Scientist: The surface this nanobody covers is mostly helical, with hydrophobic side chains lying among charged and polar ones. It belongs to a PTS EIIA type-4 domain-containing protein from Olsenella.

Target: MQLILASHGPLAEAFLQSAELITGMRPSSCHVLTMAMETSQEEVVRELDELFSHFALDEDVLALTDVFGGSITNILVEYSVEHPMRIVAGASFPMVLEALLSMPSKCTDGFVDGLMKVGRDGVVDVRRRITELGGEGEI

Starting nanobody: QVQLVESGGGLVQPGGSLRLSCAASRSISGAPYMGWYRQAPGKERESVASHTFSGNLNYADSVKGRFTISRDNAKNTVYLQMNSLKPEDTAVYYCTTLRKSDFRLSWGQGTQVTVSS

Folding the sequences together gives this model.
Amino acid sequence: MQLILASHGPLAEAFLQSAELITGMRPSSCHVLTMAMETSQEEVVRELDELFSHFALDEDVLALTDVFGGSITNILVEYSVEHPMRIVAGASFPMVLEALLSMPSKCTDGFVDGLMKVGRDGVVDVRRRITELGGEGEI
Amino acid sequence: QVQLVESGGGLVQPGGSLRLSCAASRSISGAPYMGWYRQAPGKERESVASHTFSGNLNYADSVKGRFTISRDNAKNTVYLQMNSLKPEDTAVYYCTTLRKSDFRLSWGQGTQVTVSS
């Protein structure tokens, strides 16, 4: 499986650098796609063409993107019509870690569901969580 | 600090089996991630088997159905049962766990597995 981290601005690269701090690894199968202020759609498509030219024809591709409905996500959706890939928007740092630490050969529905669960479960009101664990707000 | 020590590697013929052990110096109960990686000469370190944040067991496709990750919390030990071994399984095998104290991976020093006829 190939992994693409895609974002408006430096978020995807920051995710990868922060994951590298934790894991000590930067896998060659993980790629960053950045849309800066002056980046055109054509430039993004050219970068995708270069990345996909190195992928095996039947290799699964997963993209984790910053926001649903954002420009980079929409470009990836359009690109996926001719270049099959799975796209999960609203990526969080726990989701990036889960993907990097798993790196399965196949991007199954079960794997995607697991990523989405990690994303949902990783959003925590810490005050409430501490209250639930301690019963009375004790730490 | 968590210290991890792998053992159980060695030389084995194709079709053989090995059981790798990873002893942790501290409790691994509740660790959010534990896994086995391997690195062959000239290749990048790759995930082999893991128990991840999702709560699922994950296996590389090349080992699925042949390898089984397990743990014994009472012994602070993680296992990798490797069956039907192939020459392409030849690598140094590393155990890893996510430390709760600073949220960093701990890595063992590795154990060599060599599969040759």

Colleague: Every structure and binding effect here is a computed estimate, presumably reasonable but never measured. Numbering is sequential along each chain, not by an antibody scheme. Each round starts from the incumbent, the best design so far.

Scientist: What does p.Ser54Asp, in CDR2, do to complex formation?

Colleague: It is predicted to be strongly disfavoured. Ser54 hydrogen-bonds to target Glu98 and rests against Gly114, whereas the variant has no reliable placement. Aspartate plausibly repels that glutamate. Serine stays.

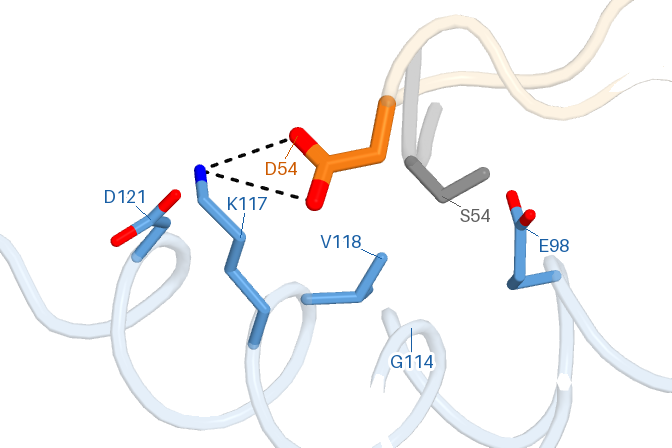
Binder p.Ser54Asp, old side chain gray and new orange, with target Glu98, Gly114 and Asp121 in blue. The close-ups each come from a single predicted structure, whose polar contacts are dashed; a bond that most other predictions lack is treated as absent in the text.

Scientist: Does p.Phe53Tyr/p.Arg104Gln leave affinity intact?

Colleague: No, predicted affinity drops sharply. In CDR2, Phe53 touches target Leu101 and Val118, its backbone bonding to Glu98; in CDR3, Arg104 touches target Leu21. The variant finds no convincing pose, and neither substitution can be blamed alone. Both are dropped.

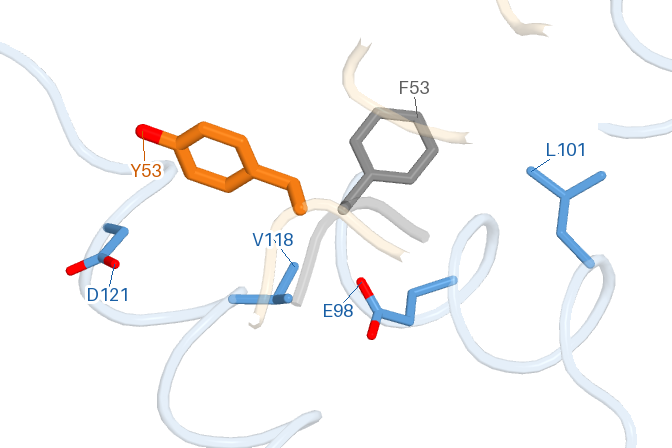
Binder p.Phe53Tyr with target Glu98, Leu101 and Val118.

Scientist: What would you anticipate from p.Thr52Asn, in CDR2?

Colleague: A predicted improvement, making a new incumbent. Both residues touch and hydrogen-bond to target Glu98. Binder Ser54 switches its bond from target Glu98 to Asp121, while binder Glu44 and Phe53 each lose a hydrogen bond. The longer amide may let the loop settle differently.

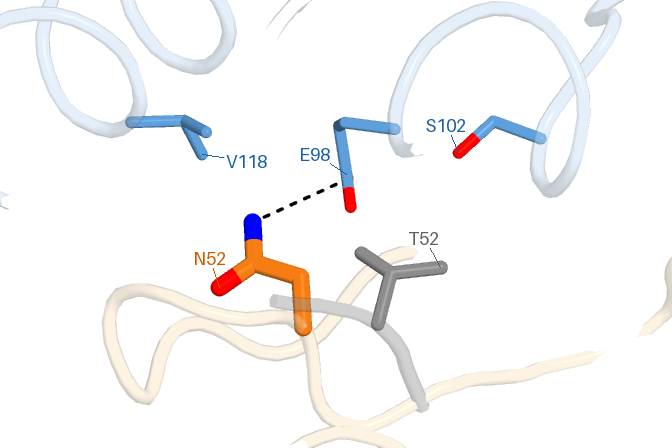
Binder p.Thr52Asn with target Glu98, Ser102 and Val118.

Scientist: Is binding preserved with p.Asn52His?

Colleague: No, predicted binding is reduced. Histidine keeps the bond to target Glu98 and reaches Leu101 and Ser102, but binder Phe53 loses target Leu101, and binder Ser54 loses target Asp121. The ring may displace its neighbours, so asparagine stays.

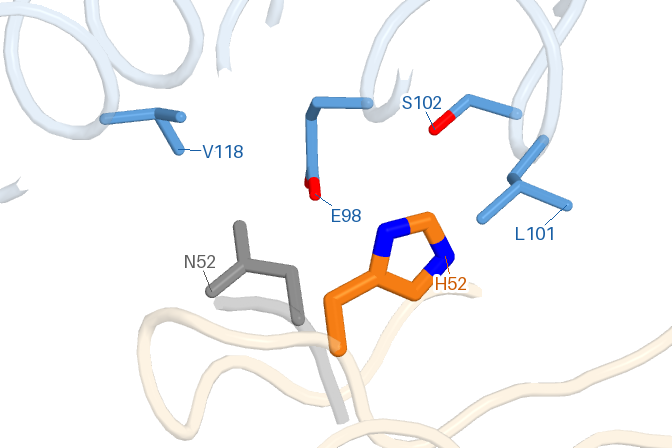
Binder p.Asn52His with target Glu98, Leu101 and Ser102.

Scientist: Up, down or flat: binding after p.Asn52Tyr?

Colleague: Far down, in the prediction. Asparagine bonds to target Glu98, while tyrosine yields no dependable complex and is discarded. Together with histidine, this suggests little room for rings here.

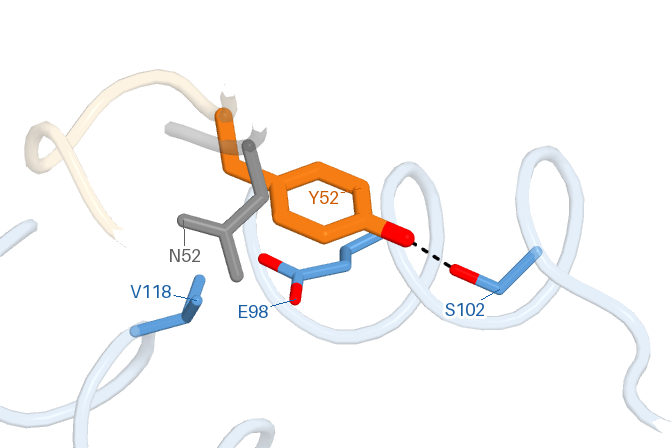
Binder p.Asn52Tyr with target Glu98, Ser102 and Val118.

Scientist: How does p.Tyr33Asn/p.Phe103Ile change affinity?

Colleague: It is expected to lower it greatly, so the incumbent stands. Tyr33 in CDR1 lies against target Leu101, and Phe103 in CDR3 against target Ile22. The variant cannot be placed confidently. Losing both rings may strip hydrophobic cover, though their contributions are inseparable.

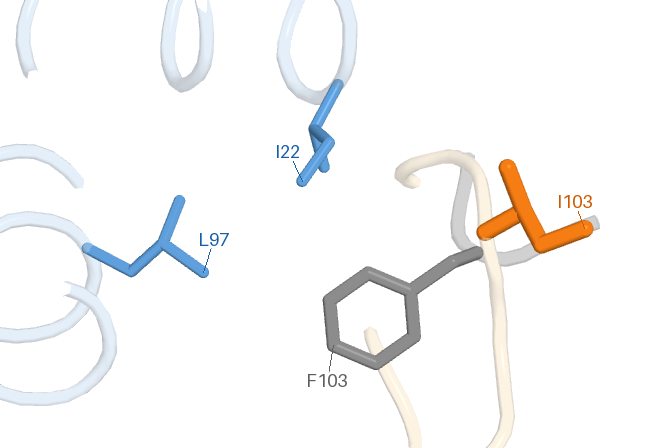
Binder p.Phe103Ile with target Ile22 and Leu97.

Scientist: What do you predict for complex formation with p.Phe53Tyr alone?

Colleague: It is predicted to be essentially unaffected, and phenylalanine stays. The ring trades target Leu97, Glu98 and Leu101 for Val118, while binder Asn58 gains a bond to target Ser102. The added hydroxyl seems tolerable, at least beside binder Asn52.

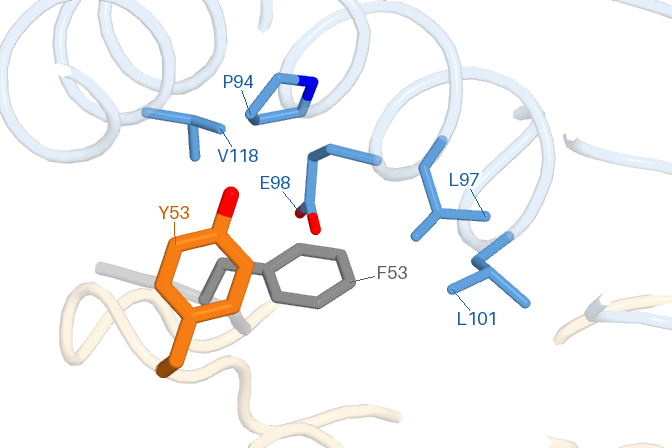
Binder p.Phe53Tyr with target Leu97, Glu98, Leu101 and Val118.

Scientist: Does p.Arg104Val leave affinity intact?

Colleague: Yes, modelled affinity is about the same. Arginine rests on target Leu21, whereas valine only grazes Ile22, and binder Asp61 loses its bond to the backbone of target Lys106. Arginine stays, though it seems to contribute little.

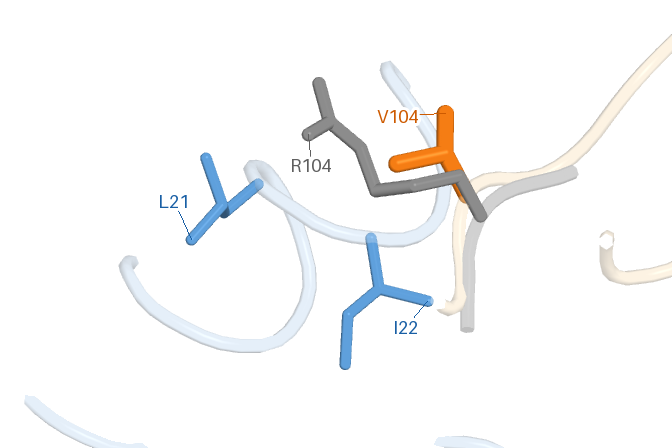
Binder p.Arg104Val with target Leu21 and Ile22.

Scientist: What outcome would you expect from p.Asn58Asp, in CDR2?

Colleague: A predicted decline, so it is dropped. Asparagine hydrogen-bonds to target Glu98; aspartate merely brushes Ser102, and binder Ser54 loses target Asp121. Replacing a hydrogen-bond donor with a negative charge probably suits that glutamate poorly.

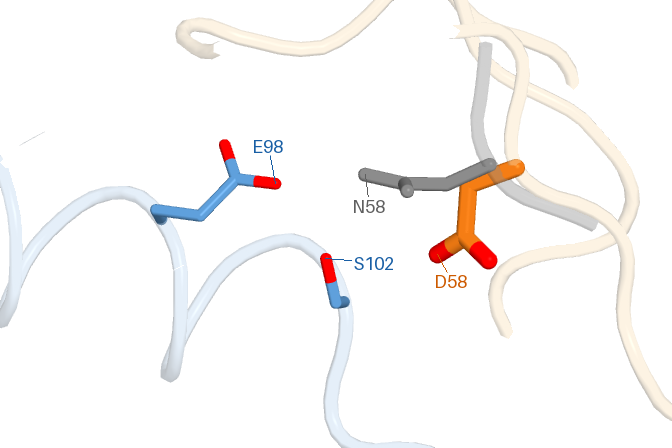
Binder p.Asn58Asp with target Glu98 and Ser102.

Scientist: Is binding preserved with p.Tyr33Arg/p.Asn58Tyr?

Colleague: Preserved and improved, by prediction, so both carry forward. Arg33 keeps the contact with target Leu101, adding a salt bridge to Glu98 and a hydrogen bond to Ser102. Tyr58 gives up target Glu98 to lie against Ser102 and Phe111. Binder Phe53 gains contacts, while binder Asn52 and Asp61 lose hydrogen bonds. Charge pairing and aromatic packing may both help, but neither is isolated.

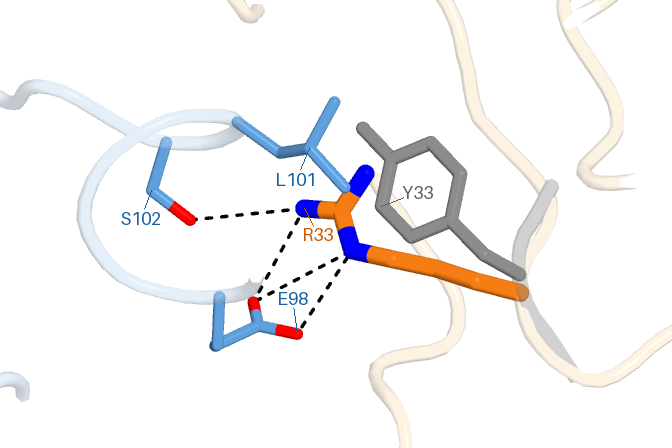
Binder p.Tyr33Arg with target Glu98, Leu101 and Ser102.

Scientist: Up, down or flat after p.Asn52Ser/p.Tyr58Phe?

Colleague: Predicted binding goes steeply down. Asn52 touches target Glu98, and Tyr58 touches target Ser102 and Phe111, but the variant has no trustworthy pose. Those contacts don't explain why a shorter side chain and a missing hydroxyl cost so much. The incumbent holds.

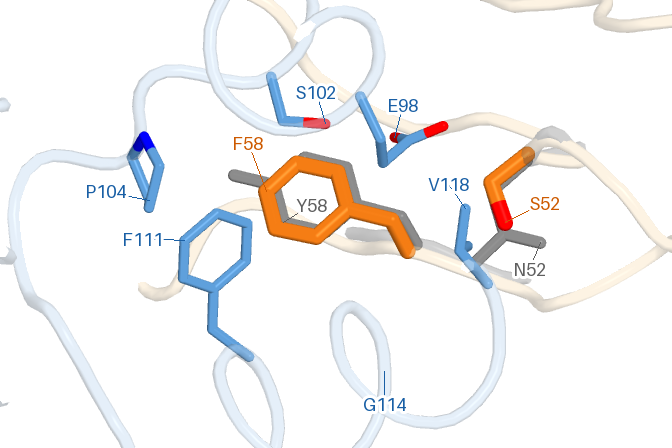
Binder p.Asn52Ser/p.Tyr58Phe with target Glu98, Ser102 and Phe111.

Scientist: How does p.Pro32Tyr, in CDR1, change affinity?

Colleague: It is predicted to raise it greatly, and joins the incumbent. Proline makes no lasting contact, whereas tyrosine lies against target Leu97, plausibly burying more hydrophobic surface. Binder Phe53 leaves target Leu97 and Glu98 for Asp121 and Gly122, and binder Asn52 regains its bond to target Glu98. Removing proline may also free the loop.

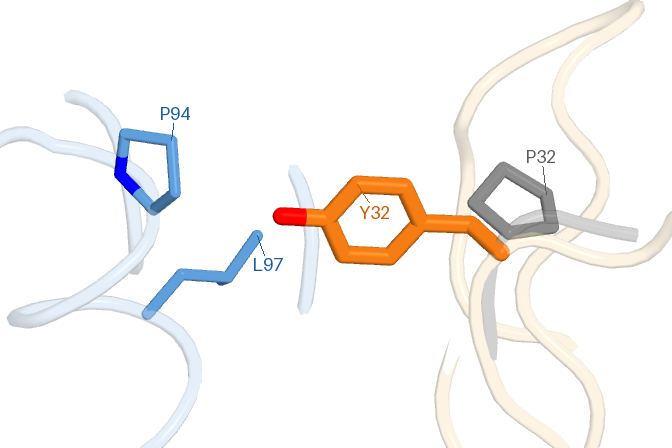
Binder p.Pro32Tyr with target Pro94 and Leu97.

Scientist: What does p.Leu98Ile/p.Lys100Phe, in CDR3, do to complex formation?

Colleague: It is predicted to be favoured, and both are kept. Binder Leu98 sits against target Ile22, while isoleucine only skims Ile22 and Leu101. Neither residue at binder position 100 touches the target consistently. Binder Phe53 gains target Pro94, but the contacts offer no clear explanation.

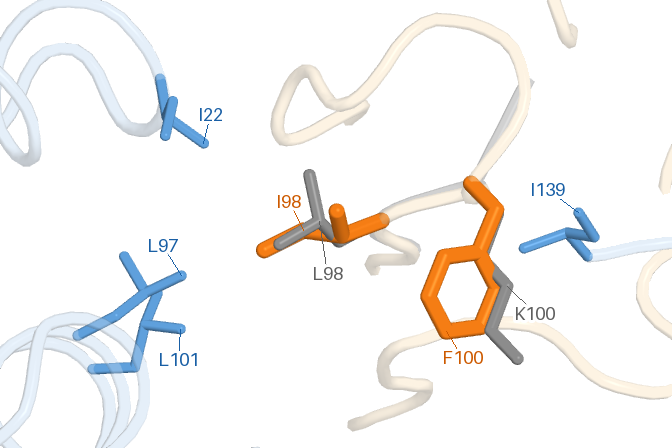
Binder p.Leu98Ile/p.Lys100Phe with target Ile22, Leu97 and Leu101.

Scientist: Does p.Leu105Gln, in CDR3, leave affinity intact?

Colleague: No, computed affinity drops. Glutamine keeps the backbone-to-backbone bond with target Ile22 but loses leucine's packing against Thr23 and Leu101. Binder Tyr37 also loses target Met25, although binder Ile98 and Arg104 gain contacts. A polar amide probably suits this greasy patch less well, and leucine stays.

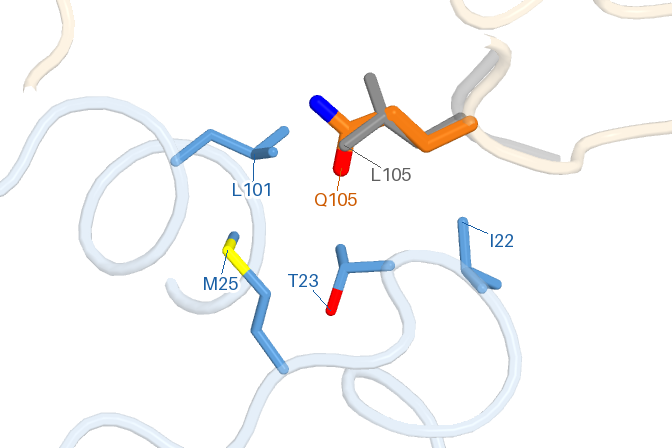
Binder p.Leu105Gln with target Ile22, Thr23, Met25 and Leu101.

Scientist: What would you anticipate from p.Phe53Trp?

Colleague: Essentially no predicted change. Tryptophan keeps target Asp121 and Gly122 but loses Pro94 and Val118, and binder Asn56 loses its bond to target Gly114. The position seems to accept various aromatic rings. Phenylalanine remains.

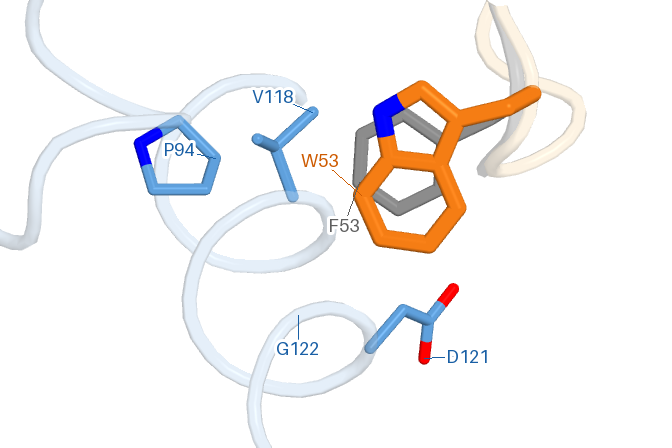
Binder p.Phe53Trp with target Pro94, Val118, Asp121 and Gly122.

Scientist: Is binding preserved with p.Asn56Gly, in CDR2?

Colleague: Yes, essentially preserved in the prediction. Asparagine bonds to the backbone of target Gly114, while glycine makes no persistent contact, so that bond appears dispensable. The incumbent is unchanged.

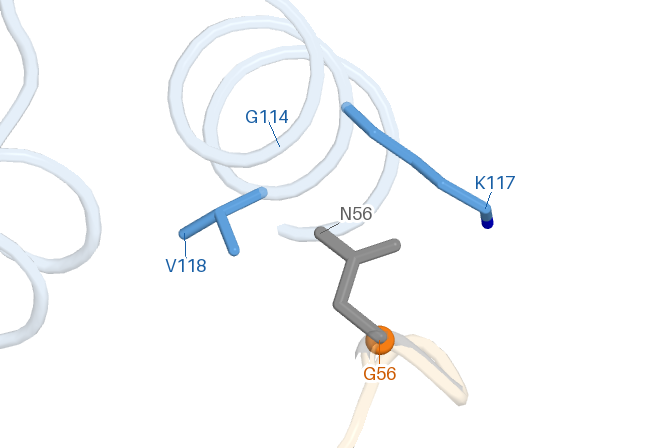
Binder p.Asn56Gly with target Gly114, Lys117 and Val118.

Scientist: Which design comes out best overall?

Colleague: The one carrying p.Pro32Tyr/p.Tyr33Arg/p.Thr52Asn/p.Asn58Tyr/p.Leu98Ile/p.Lys100Phe. It is predicted to bind far better than the start, with a confidently modelled interface.

Its sequence: QVQLVESGGGLVQPGGSLRLSCAASRSISGAYRMGWYRQAPGKERESVASHNFSGNLYYADSVKGRFTISRDNAKNTVYLQMNSLKPEDTAVYYCTTIRFSDFRLSWGQGTQVTVSS

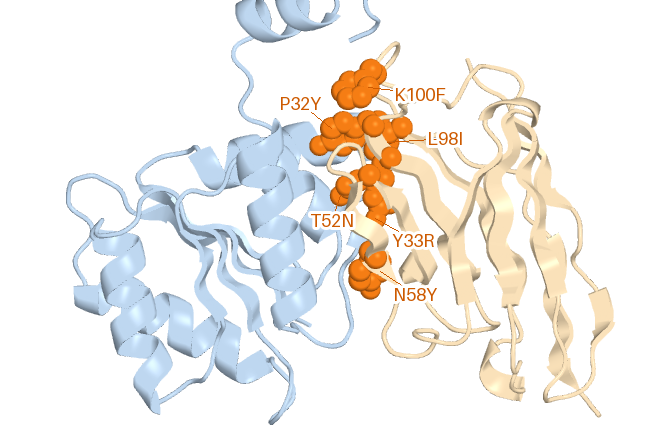
The whole final complex, target pale blue and binder pale orange, with side chains that differ from the start as orange spheres.

Scientist: So what does this target want from a binder?

Colleague: The predictions favour hydrogen-bond donors and positive charge facing its acids: binder Arg33 and Asn52 at target Glu98, and binder Ser54 at target Asp121. They also favour aromatic or aliphatic cover for its hydrophobic surface. Binder Tyr32 and Phe103 share target Leu97, binder Tyr58 meets target Phe111, and binder Leu105 covers target Thr23 and Leu101. The framework's Tyr37 and Trp107 rest on target Met25.

Binder position 53 accepts each aromatic ring tried, and positions 56 and 104 show some latitude. The predictions argue against aspartate at 54 or 58, rings at 52 and glutamine at 105. They also disfavour the paired substitutions tried at 53 and 104, at 33 and 103, and at 52 and 58, without showing which partner is responsible.